# Reshaping a nanobody interface against excinuclease ABC subunit A

Target, from Neisseria excinuclease ABC subunit A: MGEGRKINNKGKNEAYMCSASAALNSKEAHEVLNPAIKVSYGSTGNQTLVSRQVANAVRKTPDETCQRAFLSAVKRFQSSAVKQNAKSVRLVSYFDKQTKGGSEYECHIGTWNSRVVLKGSLH

Starting nanobody: QVQLVESGGGVVQPGRSLRLSCAASGFTDDTLLVGWYRQAPGKQRELVASIPIIFSDTNYADSVKGRFTISRDNSKNTMYLQMNSLKPEDTAVYYCATLTDNEGSDGFFDHWGQGTQVTVSS

The predicted pose of the binder on its target:
Amino acid sequence: MGEGRKINNKGKNEAYMCSASAALNSKEAHEVLNPAIKVSYGSTGNQTLVSRQVANAVRKTPDETCQRAFLSAVKRFQSSAVKQNAKSVRLVSYFDKQTKGGSEYECHIGTWNSRVVLKGSLH
Amino acid sequence: QVQLVESGGGVVQPGRSLRLSCAASGFTDDTLLVGWYRQAPGKQRELVASIPIIFSDTNYADSVKGRFTISRDNSKNTMYLQMNSLKPEDTAVYYCATLTDNEGSDGFFDHWGQGTQVTVSS
Repeated sequence: MGEGRKINNKGKNEAYMCSASAALNSKEAHEVLNPAIKVSYGSTGNQTLVSRQVANAVRKTPDETCQRAFLSAVKRFQSSAVKQNAKSVRLVSYFDKQTKGGSEYECHIGTWNSRVVLKGSLH
Repeated sequence: QVQLVESGGGVVQPGRSLRLSCAASGFTDDTLLVGWYRQAPGKQRELVASIPIIFSDTNYADSVKGRFTISRDNSKNTMYLQMNSLKPEDTAVYYCATLTDNEGSDGFFDHWGQGTQVTVSS
């Protein structure tokens, strides 16, 4: 994951837009994601689920904590795919119920936790 | 809604151990993070320990690192805090808390137990 870019937001937490491809191609992704379930980022199908995930932010860089939260959400979708006998997932950013396609995900970092929200469909 | 009940508090001498339990009415697929907070008289509530659902990336307050261990048993809907080498400054009401999936939330814990008193004194 490349260093995310800070964005303006109304809350107390710092908000970042981060590269989904950097996270998905990372060493950590190789270690934790299920290779049997293909992950595509940028658009979804019609029937979608939402996953909100957090990660420890204390003593972590924005890159580290945001990647952990993002990969947690991806892993949650992969687990849902396994349960439904699906072979792939298609994901987009969905923070504050706002669908944002493209190559980035939104991450908010508070005192203790980072948070990522994704929307996805199973295929 | 998740309902949380803490147990295991009490009065102990310095250097001793206690194990707190938090029984939930049911962790759901919406549960993101579980943790323990404490509040001493006249002080603000502070995070003691937390554990995310997916990664085992626990978080501890500096004052309890090496002495306290958070764990969970998902099959029993129960979270634990093992507190070793207790000190008088650990005296506080301890609260079990969860963060559930919440629309537009900033990631603050949104379900709390009523607390259990821990007193460390000679």

The site combined a stretch of target strand, R52 to N56, with nearby W112, N113 and R115, and a helix face running from R68 to R76. It was rich in positive charge. The binder's CDR1 lay against the strand and the helix, CDR2 reached the helix and target K60, and CDR3 met target R52, K97 and R115.

All structures and outcomes here were computed, and none was measured in an experiment. Numbering is sequential along each chain and follows no antibody scheme. Each round applied one or two swaps to the working design, the best binder up to that point. Target residues are labelled as such, and all others belong to the binder.

## CDR3 and its neighbours around target R115 and R76

Round 1 tried L99→E + S105→D, and predicted binding was essentially unchanged. In CDR3, E99 kept the leucine's contact with target V54 and added salt bridges to target R52 and R115. D105, however, gave up the serine's hydrogen bonds to target R115, and the binder shifted. Gains and losses may have cancelled, and the starting sequence remained the working design.

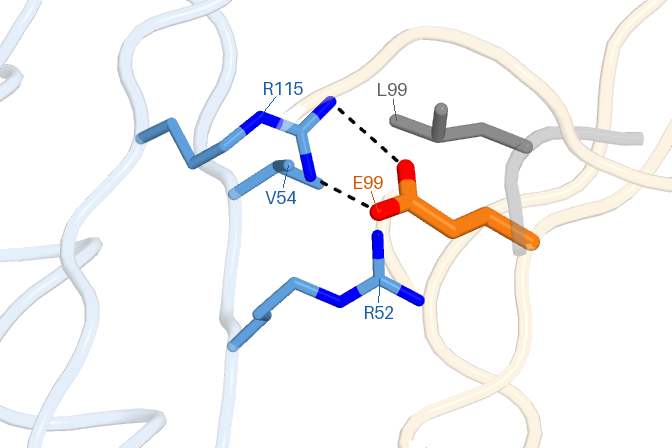
L99→E beside target R52, V54 and R115, with the old side chain in gray, the new one in orange and target residues in blue. These views use one predicted model apiece and draw its polar contacts as dashes; some don't hold up in repeat predictions, and the text doesn't count them.

Round 2, D29→Q + N102→Y, left the modelled interaction about as strong as before. Y102 retained a backbone hydrogen bond to target R115 and also rested against that arginine, as aromatic rings often do. In CDR1, Q29 lost the backbone hydrogen bond to target R76, and the binder moved. Neither swap was kept.

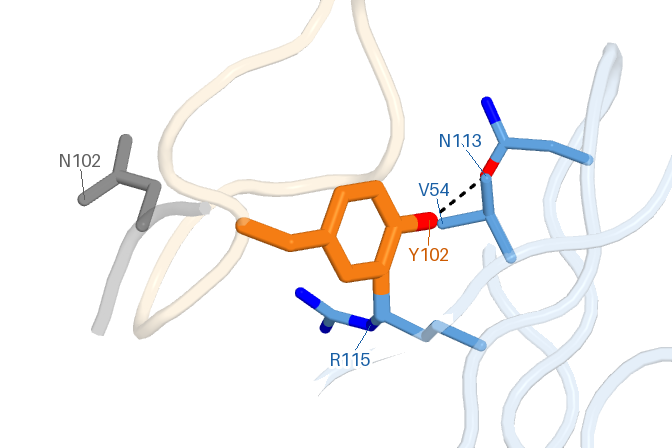
N102→Y near target V54, N113 and R115, with the old binder laid onto the new pose.

With I54→L + S105→Y in round 3, predicted binding held level. The CDR2 leucine lay against target R76, whereas isoleucine had touched target S72 and K75. Y105 replaced hydrogen bonding to target R115 with packing. Both looked like trades of one contact for another, and the working design stood.

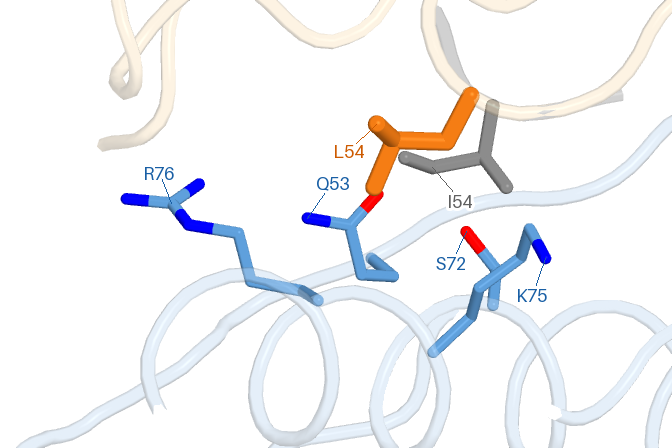
I54→L among target Q53, S72, K75 and R76.

## CDR1 against the target strand

Round 4 introduced L32→I + G104→S, and predicted binding improved. L32 had spanned target R52, Q53 and V54, while I32 touched only target Q53 in this model. Position 104 in CDR3 had no stable contact before or after, although D101 gained packing and a hydrogen bond with target S51. A change in loop shape was plausible, but neither swap could be credited alone. Both were carried forward.

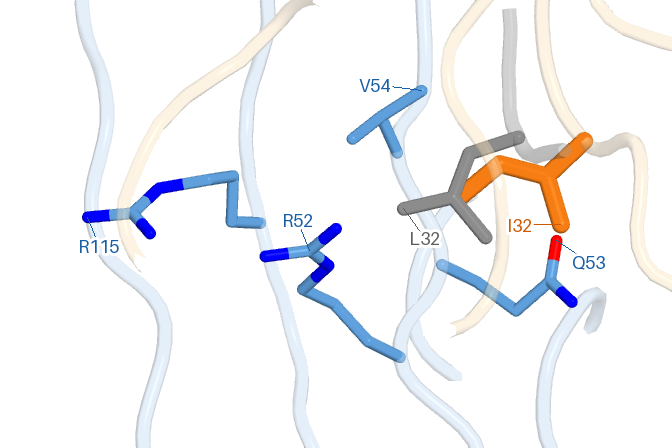
L32→I beside target R52, Q53, V54 and R115.

In round 5, L33→A was predicted to boost binding. The leucine had rested on target V54, whereas alanine only grazed target V54 and W112. Meanwhile I32 gained contact with target R52, P52 with target A55, and S105 with target F95. Removing bulk probably let the surrounding loops settle closer, and A33 joined the working design.

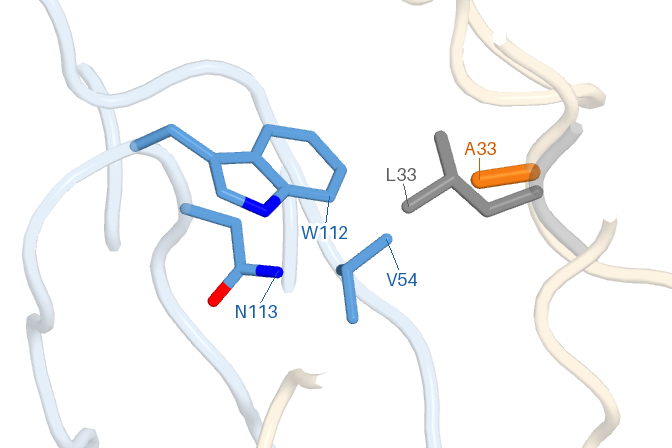
L33→A near target V54, W112 and N113.

## The middle of CDR3

Round 6 tested E103→R + S104→R, and the modelled interaction got weaker. E103 had formed a salt bridge with target K97, so arginine put like charges side by side. R104 simply kept the backbone hydrogen bond to target R52 that serine had by then acquired. Repulsion was the likely cost, and the pair was dropped.

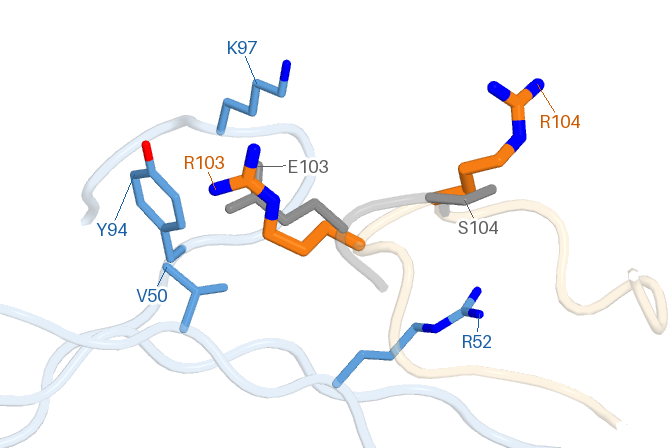
E103→R + S104→R with target V50, R52, Y94 and K97.

Round 7 paired E103→W + D106→I, which reduced predicted binding. Tryptophan found a broad surface, including target L49, V50 and F77, but gave up the salt bridge to target K97. I106 lost its backbone hydrogen bond to target R52, as did T100, and the binder shifted. The new packing apparently could not repay the lost polar contacts, and neither swap was retained.

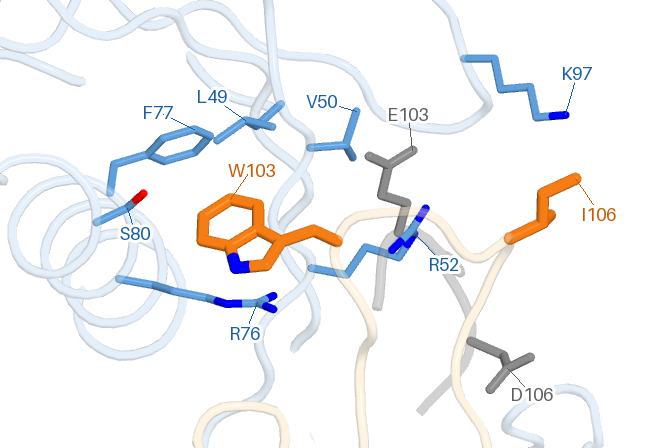
E103→W + D106→I near target L49, V50, R52, F77 and K97, with the old binder laid onto the new pose.

## CDR2 beside target A55 and N56

N59→L + N102→Y, in round 8, was predicted to diminish binding. L59 touched target N56 and V58 just as asparagine had, while position 102 exchanged its hydrogen bond to target R52 for one involving the backbone. Elsewhere, T58 lost a backbone hydrogen bond to target N56 and S50 gained a bond to the same residue. These mixed changes offered no clear explanation, and the pair was discarded.

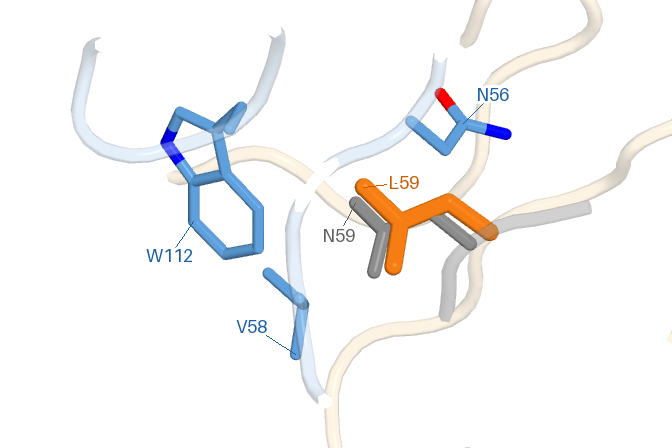
N59→L beside target N56, V58 and W112.

Round 9 made the single swap P52→E, and predicted binding fell. Proline had fitted against target A55, but glutamate merely brushed target V54, and packing by I32, E103 and S105 was also lost. A flexible, charged side chain seemed a poor match for this small nonpolar patch, even on a positive target. Proline stayed.

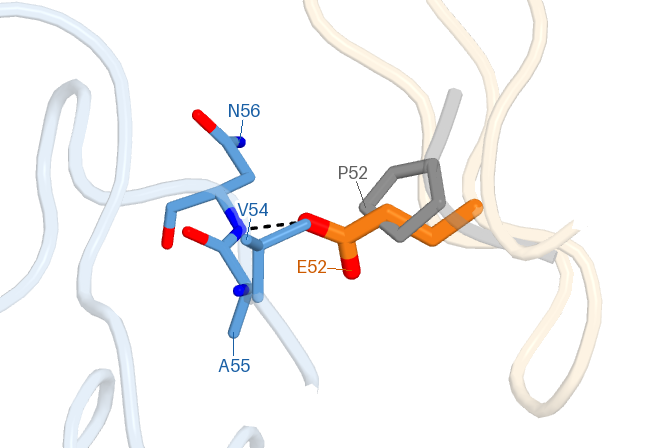
P52→E near target V54, A55 and N56.

## CDR3 beside target W112

Round 10 combined D106→G + F109→Y, and the modelled interaction weakened. The backbone hydrogen bond from position 106 moved from target R52 to target R115, and S105 lost contacts with target F95, D96 and R115. Tyrosine did not maintain the phenylalanine's packing against target W112, perhaps because its hydroxyl was hard to accommodate. The pair was set aside.

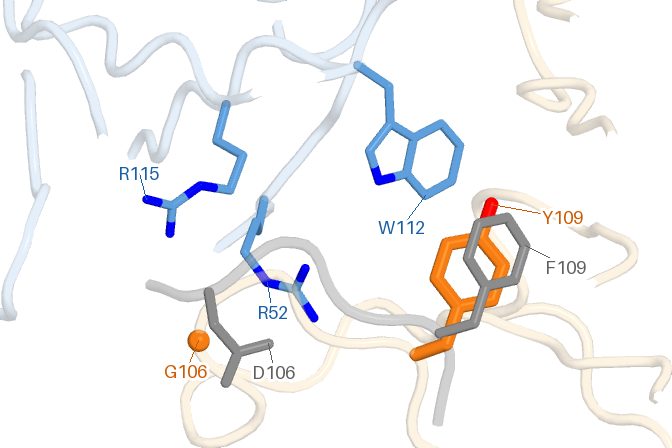
D106→G + F109→Y with target R52, W112 and R115.

In round 11, F109→I greatly reduced predicted binding. Contact between this position and target W112 disappeared, along with P52 packing against target A55 and the T100 backbone hydrogen bond to target R52. Together with the tyrosine variant, this suggested that neither hydrophobicity nor a ring was sufficient, and that the spot suited phenylalanine's flat, wholly nonpolar side chain. F109 remained.

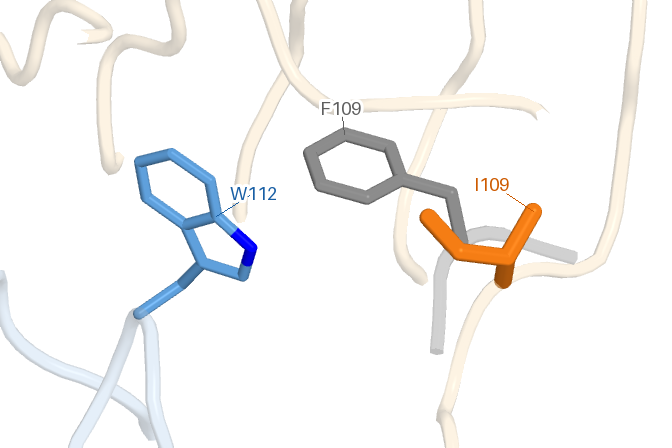
F109→I and target W112.

## CDR1 and CDR2 along the target helix

Round 12 tried D29→Y, which diminished predicted binding. In the working design, D29 had a backbone hydrogen bond to target R76 and a salt bridge to target K83. Tyrosine held neither, the binder shifted, and I32 came away from target R52, Q53 and V54. The bulky ring may have displaced CDR1, and it was not adopted.

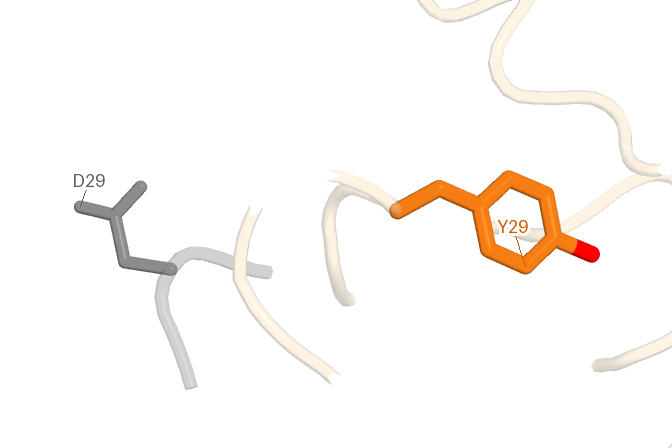
D29→Y, with the old binder laid onto the new pose and no target residue close enough to draw.

After D29→S + I32→L in round 13, the modelled interaction was weaker. Serine preserved the backbone bond to target R76 but could not form the salt bridge. Leucine touched target R52 and V54 while missing target Q53. Either loss could have mattered, so this did not isolate the value of I32. Both swaps were dropped.

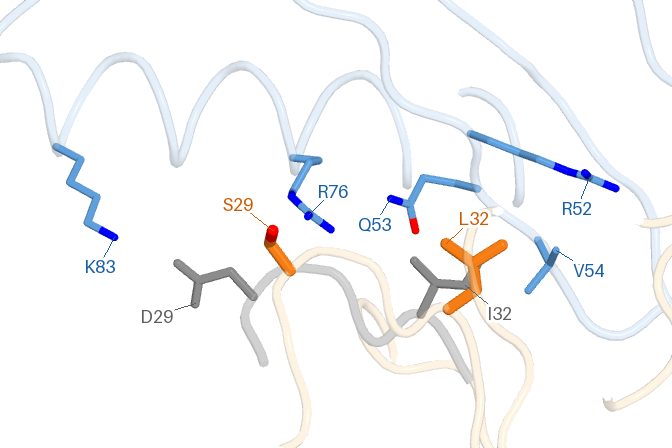
D29→S + I32→L with target R52, Q53, V54, R76 and K83.

Round 14 brought D57→Y + L99→Q, and predicted binding dropped sharply. The variant could not be placed reliably on the target, leaving its contacts unknown. Before the swaps, D57 in CDR2 had made salt bridges to target K60 and R68, and L99 in CDR3 had touched target V54. Since position 99 had accepted glutamate in round 1, losing the D57 charge was the likelier cause, though unproven. The working design was left as it was.

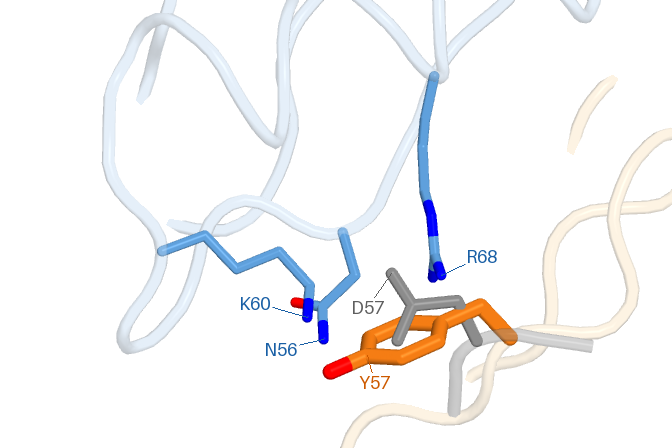
D57→Y near target N56, K60 and R68, with the variant laid onto the earlier design's pose.

## The loops across strand and helix

Round 15 applied T31→I + D106→G, and the modelled interaction became much stronger. Position 31 in CDR1 had no lasting target contact in either form, and G106 kept the backbone hydrogen bond to target R52. New packing appeared elsewhere: A33 on target W112, P52 on target V54 and I54 on target R76. The D29 salt bridge to target K83 was among the contacts lost.

The benefit therefore seemed indirect, perhaps arising from loop shape. D106→G had also been part of the weaker pair in round 10, a reminder that a pair's outcome cannot be assigned to one member. Both swaps entered the working design.

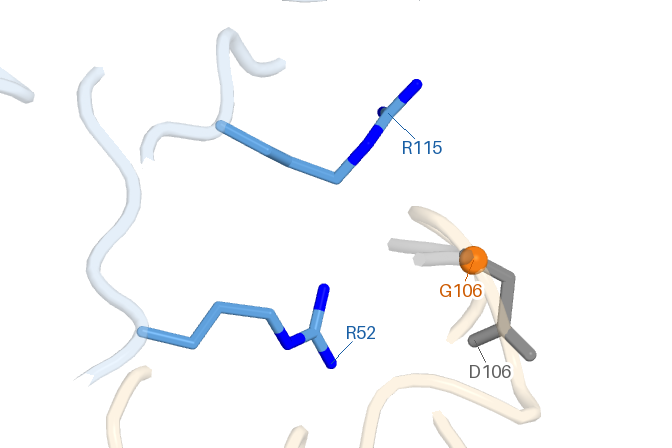
D106→G beside target R52 and R115.

In round 16, I54→E was predicted to lessen binding. Glutamate still touched target S72 and R76, but it lost target K75 and formed no salt bridge with either basic residue. This CDR2 position probably relied on the nonpolar stems of those side chains more than on their charges. Isoleucine was retained.

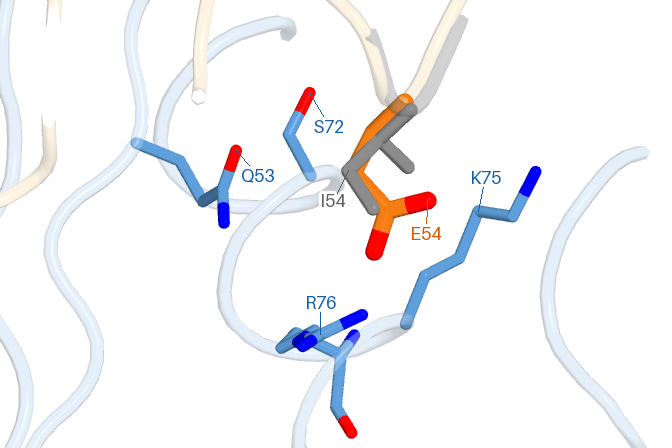
I54→E among target Q53, S72, K75 and R76.

Round 17 tested G106→E + G107→K, and predicted binding was greatly reduced. The glycines had made backbone hydrogen bonds to target R52 and N113, respectively, and both bonds vanished. E106 sat near the like charge of target D96, while K107 scarcely reached target R52. Long side chains may have prevented the close backbone approach that glycine allowed, and the pair was rejected.

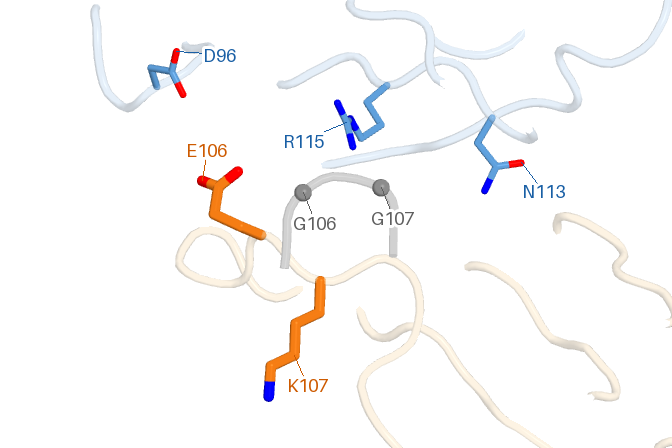
G106→E + G107→K with target D96, N113 and R115.

With I32→F + E103→D in round 18, the modelled interaction got far weaker. Isoleucine had lain along target R52, Q53 and V54, whereas phenylalanine only skimmed target Q53 and R76. E103, by now near target D96 and resting on target V117, gave way to an aspartate with no stable contact. The binder shifted, possibly because the ring was too large or the acid too short. Neither swap was kept.

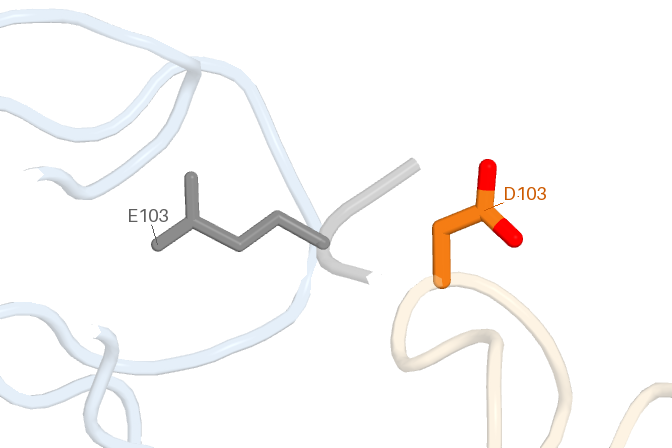
E103→D, with the old binder laid onto the new pose and no target residue near enough to show.

## The whole interface

The best design overall carried T31→I + L32→I + L33→A + G104→S + D106→G, and its predicted binding was greatly improved over the start, with a confidently modelled interface.

Final nanobody: QVQLVESGGGVVQPGRSLRLSCAASGFTDDIIAVGWYRQAPGKQRELVASIPIIFSDTNYADSVKGRFTISRDNSKNTMYLQMNSLKPEDTAVYYCATLTDNESSGGFFDHWGQGTQVTVSS

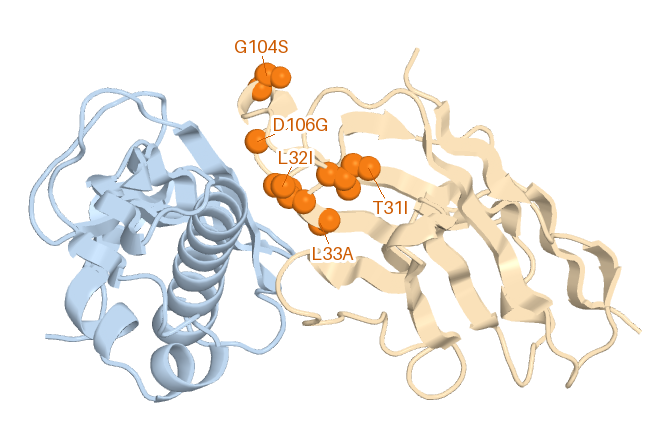
The final complex, with the target in pale blue, the binder in pale orange and side chains that differ from the start as orange spheres.

Along the target strand, the predictions favored compact nonpolar side chains: I32 across target R52 to V54, P52 on target V54 and A55, and a small alanine at position 33. Target W112 was best served by phenylalanine at 109, with A33, L47 and S50 alongside. On the target helix, the favored design placed hydrophobic I54 and F55, although F55 was never varied. It also set acids against particular positive charges, with D57 meeting target K60 and R68, and the untested D30 meeting target R76.

In CDR3, the predictions favored backbone hydrogen bonds from T100, N102 and G106 to target R52, and from G107 to target N113, with glycines apparently helping the loop lie close. They disfavored glutamate at 52 or 54, isoleucine at 109 and tyrosine at 29. Paired swaps also cautioned against removing the acid at 57, replacing E103, or adding bulk at 32, 106 and 107. Despite the target's positive surface, extra negative charge never improved predicted binding. The gains came with modest swaps that seemed to let the existing loops fit more closely.